The target is a RusA family crossover junction endodeoxyribonuclease from Actinomycetes.

Target sequence: MISFFVPGTPAGQGSKTFYGKGRMAESSKKLKPWRDEVTRVAKLHALDAPIDLPVRVYATFWIERPGRPKFADYPATPFDLDKLCRGVGDALQQSGLLKDDSRIVTWVAKKRWALDTPGASISIEPVTPAD

Starting nanobody, numbered sequentially along the chain: QVQLQESGGGSVQAGGSLTLSCAASGYTDRLHVTGWFRQAPGKENEGVAAILLDFGGTTYADSVKGRFTISRDNAKDTVYLRMNSLKPEDTAIYYCASGPTFSLRGPRADYWGQGTQVTVSS

In silico complex, binder last:
Amino acid sequence: MISFFVPGTPAGQGSKTFYGKGRMAESSKKLKPWRDEVTRVAKLHALDAPIDLPVRVYATFWIERPGRPKFADYPATPFDLDKLCRGVGDALQQSGLLKDDSRIVTWVAKKRWALDTPGASISIEPVTPAD
Amino acid sequence: QVQLQESGGGSVQAGGSLTLSCAASGYTDRLHVTGWFRQAPGKENEGVAAILLDFGGTTYADSVKGRFTISRDNAKDTVYLRMNSLKPEDTAIYYCASGPTFSLRGPRADYWGQGTQVTVSS
Repeated sequence: MISFFVPGTPAGQGSKTFYGKGRMAESSKKLKPWRDEVTRVAKLHALDAPIDLPVRVYATFWIERPGRPKFADYPATPFDLDKLCRGVGDALQQSGLLKDDSRIVTWVAKKRWALDTPGASISIEPVTPAD
Repeated sequence: QVQLQESGGGSVQAGGSLTLSCAASGYTDRLHVTGWFRQAPGKENEGVAAILLDFGGTTYADSVKGRFTISRDNAKDTVYLRMNSLKPEDTAIYYCASGPTFSLRGPRADYWGQGTQVTVSS
């Protein structure tokens, strides 16, 4: 098991909609800084060789709470959880910690309001046949 | 900022059982993983077991699978290692470790306890 925290503002690629190119550009502006930070932190945990076996990834995304949230208990707002997981998977591969994000056979993920520092808690473990 | 306190170590005959406890205090809201490492005399420190405090997922070293069980309380401030079918080769100092950073391989963690002795006599 390898576990680490990535501070920052979690972001994912938004839905593909043909409503204005400016919205696509804004989404790209948020995703790249976040994915670069996940890549950098994950690289600090990279081994001599990338992990090249089936893995389970756990992720908690700590979302900055607004002053008046639409939902008090959970960040049921953009970004979508699956898009956040996609960004983490890409960063794990790019970092060299994971050989290929196709090695991820199980995601266990949630969004929470950040307690103090927004970011992501990420844990990676190999999956055995008995699991 | 975080203090880890182990308890429950001692001496037992082979085939016996012990339960270790690790109580966390201080700023514990960022602890994501808690686990156990051990060091026998003249040997390297090795990972034993770990638990994800929020998700509940567990990992074990091959040498302890089926004999040891890691668990947590409802508040997630205390982690337990139930050790069954103990062998003389389980004799070691057992260390609790925790943090946002954790690796069983390396040993790597942000916070460490003082260690508790487990002695298994034949």

Nothing here is measured in the lab: the structures are predicted, and each effect is judged from the computed interface.

We begin with R30I/H32F/V33S/S103G, and the modelled interaction gets much weaker. In the starting binder, our reference, R30 forms a salt bridge with target D116 and a hydrogen bond to target T117, while H32 hydrogen-bonds to target S121. Neither replacement side chain can make such bonds, but this design cannot be placed reliably, so the cause stays open.

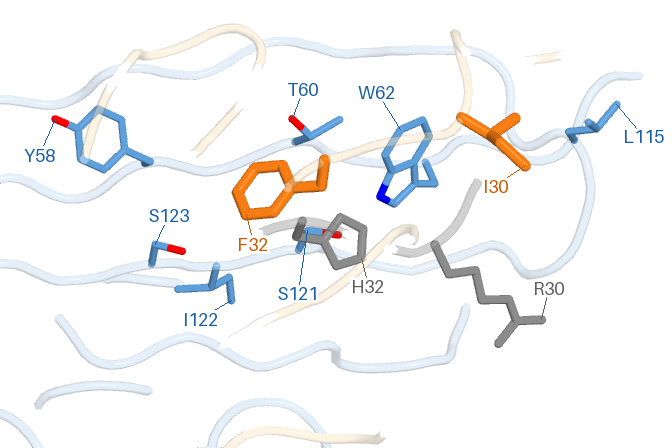
H32F and R30I near target W62, L115 and S121, with old side chains gray, new ones orange and target residues blue. In every panel, a dashed line is a polar contact in that particular model; only those that persist from model to model count as bonds in the text.

D29Q/R30I/F55H/P100A is predicted to stabilize the complex. In CDR2, F55 lay against target Y58, A59, V108 and K110. Histidine keeps a flat ring there and adds hydrogen bonds to target T60 and the backbone of target A59, while binder D54 also gains a bond to T60. These may outweigh the salt bridge lost with R30, though no swap is tested alone. This design becomes the reference.

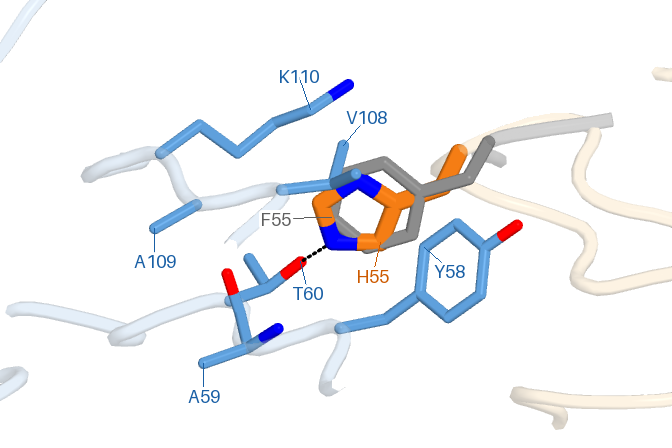
F55H among target Y58, A59, T60 and K110.

With I30F/H32P/G57N/L104M, the prediction is strongly deleterious. F30 reaches target F5 and T117, and N57 hydrogen-bonds to target Y58, but binder Y27 loses its hold on target D116. Proline restricts the backbone and may distort CDR1, although it still rests on target S121.

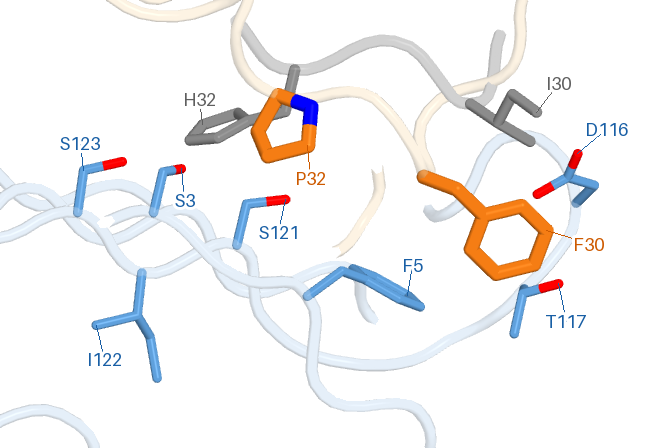
H32P and I30F beside target F5, T117 and S121.

L52I/G57R/A100V makes the modelled interaction much weaker. I52 keeps leucine's partners, R57 forms salt bridges with target E125 and D131, and V100 leans on target F5. However, R57 also sits near the positive target R56, so repulsion, or the loss of glycine's flexibility, may cost more than the new contacts return.

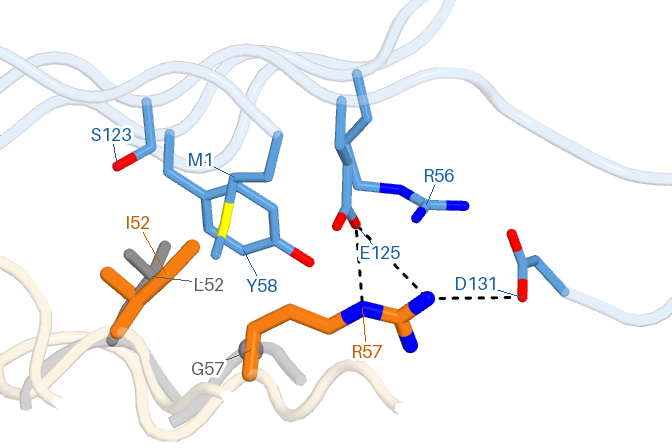
L52I and G57R with target R56, Y58, E125 and D131.

Next comes Y27R/S103I, which is predicted to be beneficial. In CDR1, tyrosine's hydrogen bond to target D116 gives way to a salt bridge from arginine. In CDR3, serine only grazed target M1 and I2, whereas isoleucine settles against the hydrophobic I2. Either match could explain the gain, and both swaps enter the reference.

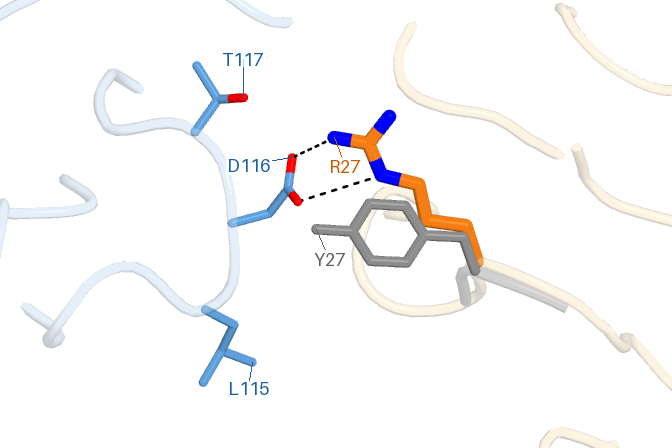
Y27R next to target L115, D116 and T117.

G57K/T58V/A100N/F102L is predicted to destabilize the complex greatly. K57 pairs with target E125 but, like arginine, approaches the positive target R56. N100 lacks the backbone hydrogen bond that alanine made to target F4, and binder T59 comes off target M1. Any of these could contribute.

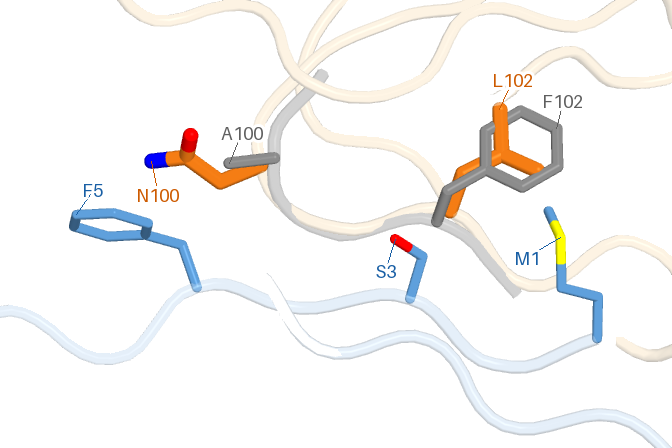
A100N and F102L near target M1, S3 and F5.

For L52Q/G57A/A100T, the modelled interaction gets far weaker. L52 was nestled against target M1, Y58 and S123, while polar glutamine only skims this largely hydrophobic patch. Binder D54 also loses its links to target T60 and K110, which suggests that CDR2 loosens more widely.

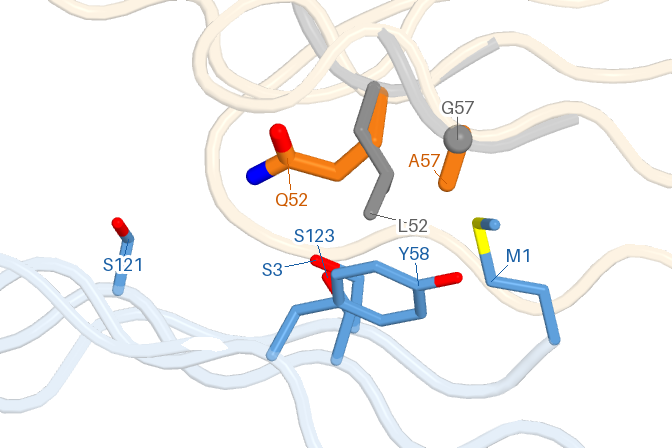
L52Q and G57A facing target M1, Y58 and S123.

R27D/L52F is predicted to be strongly deleterious. No trustworthy placement emerges, so we can reason only from the old contacts. Aspartate would put a negative charge where arginine paired with target D116, and phenylalanine may be too bulky for leucine's place by target M1 and Y58.

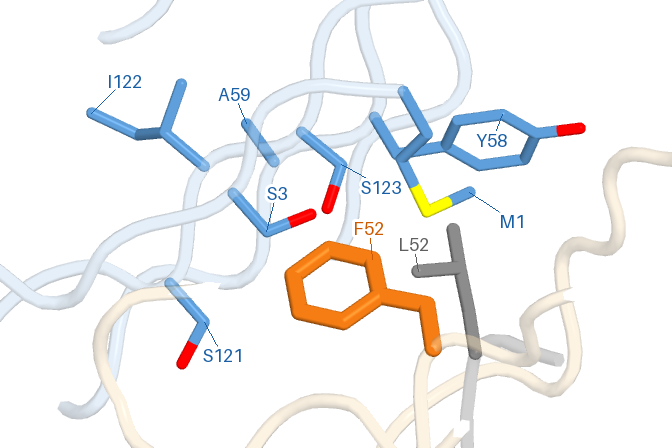
L52F with target M1, Y58 and S123.

With Q29S/A50G/L104I, the modelled interaction gets stronger. Q29 hardly met target L115 and D116, but the shorter serine sits against both and hydrogen-bonds to D116. I104 keeps the backbone bond to target M1 and adds hydrophobic packing against it, while G50 gives up only a faint contact. Binder R108 also gains a hydrogen bond to target H45. The swaps cannot be credited separately, and all three join the reference.

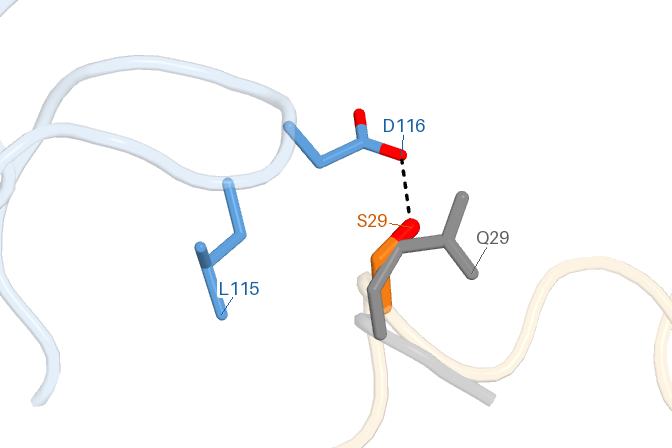
Q29S beside target L115 and D116.

R27S/T58I/F102W is predicted to destabilize the complex severely. S27 loses the salt bridge to target D116, and W102 loses the backbone pairing with target S3. The binder shifts, and the backbone of its I58 now bonds to S3 instead. Losing anchors in both CDR1 and CDR3 plausibly lets it slide.

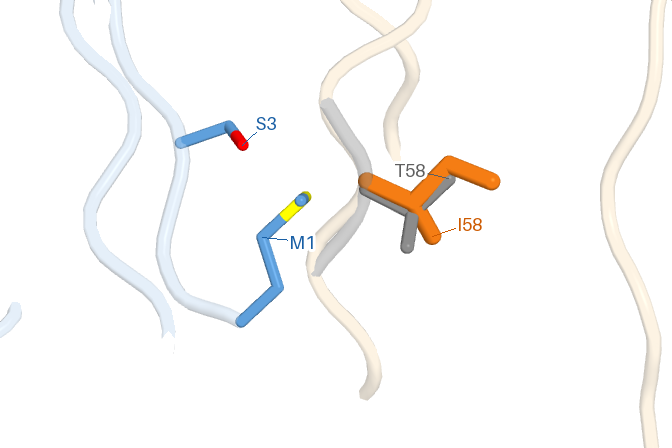
T58I near target M1 and S3, with the old binder laid onto the new pose.

The prediction for D54A/T101A/F102L/I103F is strongly deleterious. D54 formed salt bridges with target K110 and R112 and a hydrogen bond to target T60. Alanine retains only the backbone bond to K110 and packing on target W62. A101 now meets target F4 and F103 reaches target L47, but this packing apparently cannot make up for the losses.

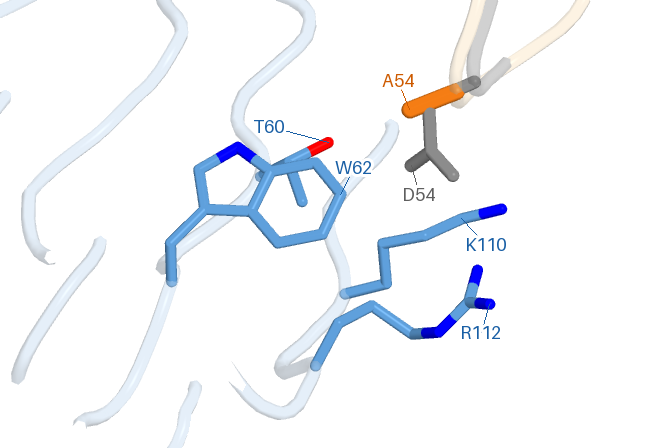
D54A among target T60, W62, K110 and R112.

R27W/G57Q/T58Q leaves the modelled interaction much weaker. Tryptophan touches target D116 but cannot pair with its charge, and binder S29 lets go of D116 too. Q57 gains a hydrogen bond to target Y58, while Q58 stays marginal. The loosened hold on D116 is a plausible cause, as is replacing G57.

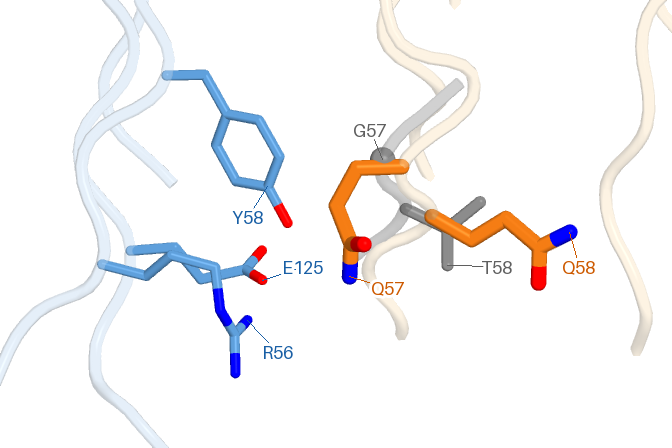
G57Q and T58Q near target R56, Y58 and E125.

I30G/T58N/T101Q/I104P is predicted to be highly deleterious. The binder's position is too uncertain to read new contacts. In the reference, I30 rests on target D116 and I104 pairs its backbone with target M1. Proline has no amide hydrogen and could disrupt that pairing.

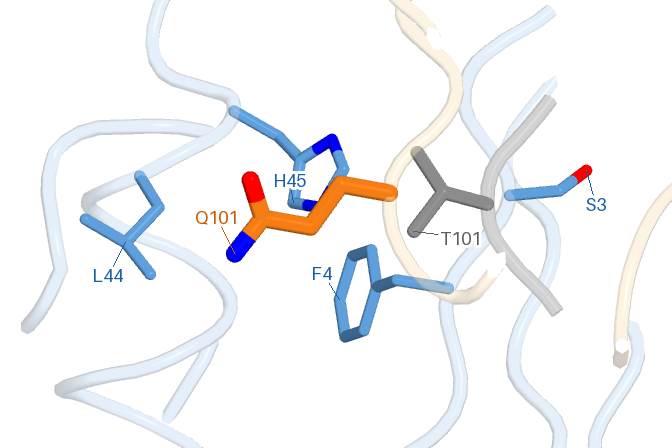
T101Q with target S3, F4, L44 and H45.

Under I30K/T101R/F102T, the modelled interaction weakens sharply. K30 lies against target D116, as isoleucine did, without forming a salt bridge. The binder shifts, leaving R101 brushing target P7 and T102 without the backbone bond to target S3. CDR3 seems to have slipped off that strand.

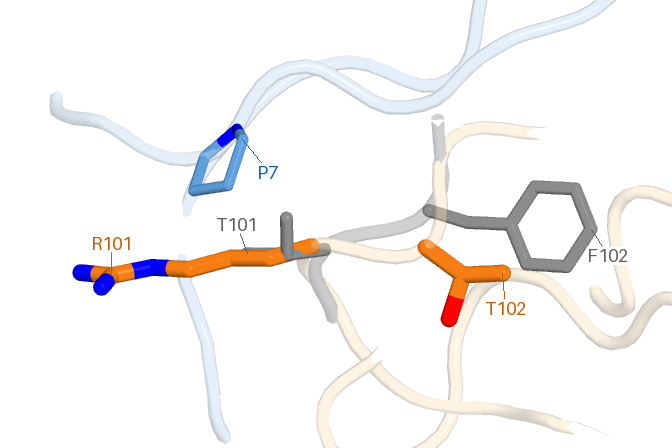
T101R and F102T near target P7, with the old binder laid onto the new pose.

H32F/A100P/T101I is predicted to destabilize the complex, though less severely. H32 touched target F5, W62 and S121, whereas phenylalanine lies along target S121, I122 and S123. P100 gains backbone bonds to target S3 and F4, and I101 packs against target F4 and H45, while binder S29 loses packing on target D116. These mixed changes do not clearly explain the decline.

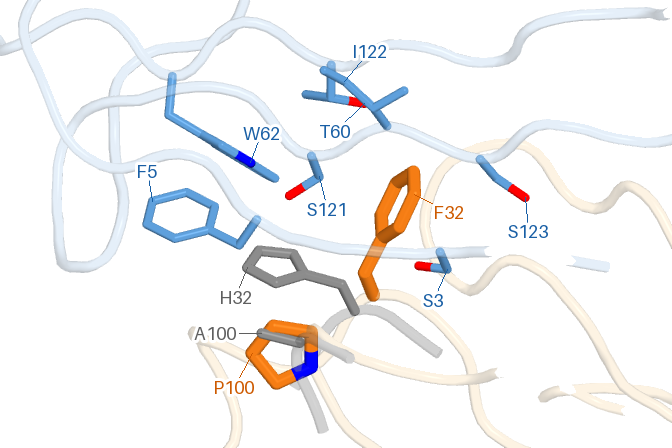
H32F and A100P beside target S3, F5, W62 and S121.

V33D/H55Q makes the modelled interaction far weaker, and no dependable binding arrangement is found. Aspartate brings a charge to where valine lightly touched target M1 and S3. Glutamine can hydrogen-bond but lacks the ring that H55 laid against target Y58 and V108. Either swap could be responsible.

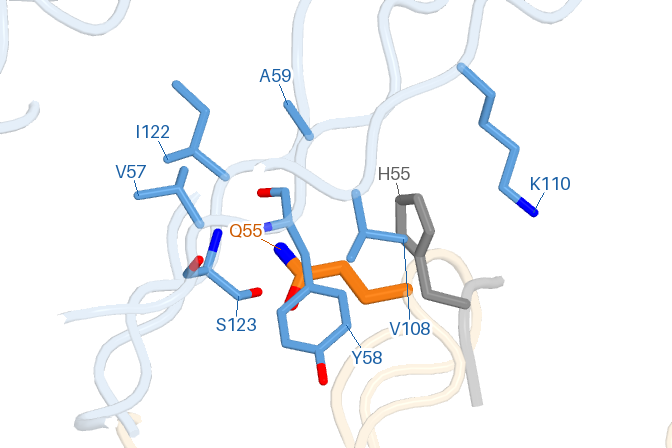
H55Q near target Y58, A59 and V108, with the variant laid onto the earlier design's pose.

D54I/T59I/R108N is predicted to be strongly deleterious. I54 still touches target W62 but loses the side-chain links to target T60, K110 and R112. I59 stays on target M1 without threonine's hydrogen bond to target E125, and the shorter N108 no longer reaches target H45. Packing alone seems a poor substitute for these polar contacts.

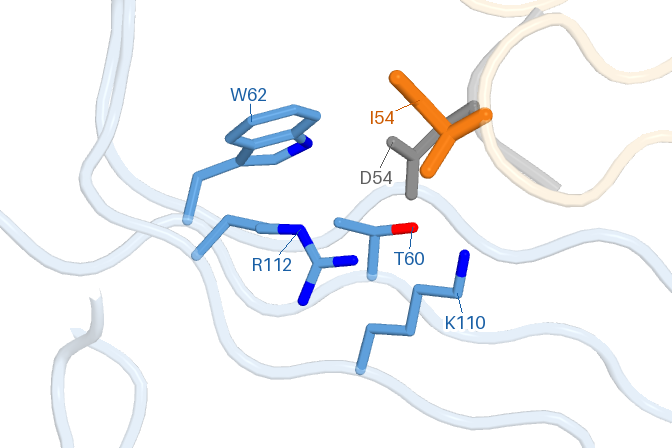
D54I with target T60, W62, K110 and R112.

The best design overall therefore carries Y27R/D29S/R30I/A50G/F55H/P100A/S103I/L104I. Its modelled interaction is much stronger than that of the start, and its interface is confidently predicted.

Final sequence: QVQLQESGGGSVQAGGSLTLSCAASGRTSILHVTGWFRQAPGKENEGVAGILLDHGGTTYADSVKGRFTISRDNAKDTVYLRMNSLKPEDTAIYYCASGATFIIRGPRADYWGQGTQVTVSS

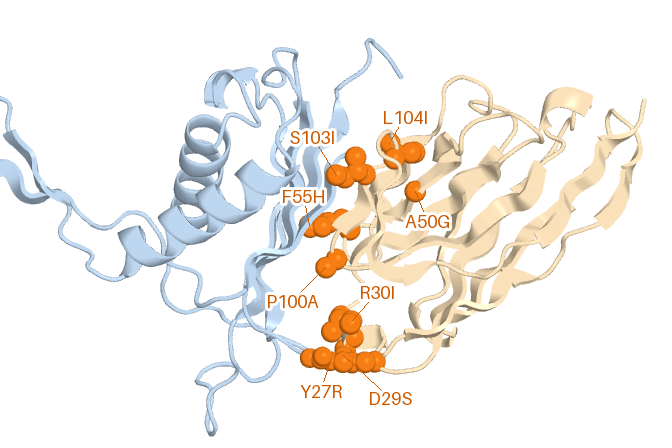
The whole final complex, with the target pale blue, the binder pale orange and side chains that differ from the start as orange spheres.

So what does this target want from a binder? Because the swaps come in groups, each preference is an inference. In CDR1, the predictions favor a positive R27 and a small hydrogen-bonding S29 around target D116, with I30 alongside and H32 against target F5, W62 and S121. In CDR2, they favor a hydrophobic L52 on target M1 and Y58, an acidic D54 facing target K110 and R112, the polar ring of H55 bonding to target A59 and T60, and the hydroxyl of T59 near target E125. In CDR3, they favor a small A100, backbone pairing of F102 and I104 with target S3 and M1, an aliphatic I103 on target I2, and R108 reaching target H45.

The predictions disfavor designs that remove the binder's charge at 27 or 54, replace its L52 or F102, give position 57 a side chain, or put proline at 32 or 104. New contacts elsewhere do not rescue these designs in the models.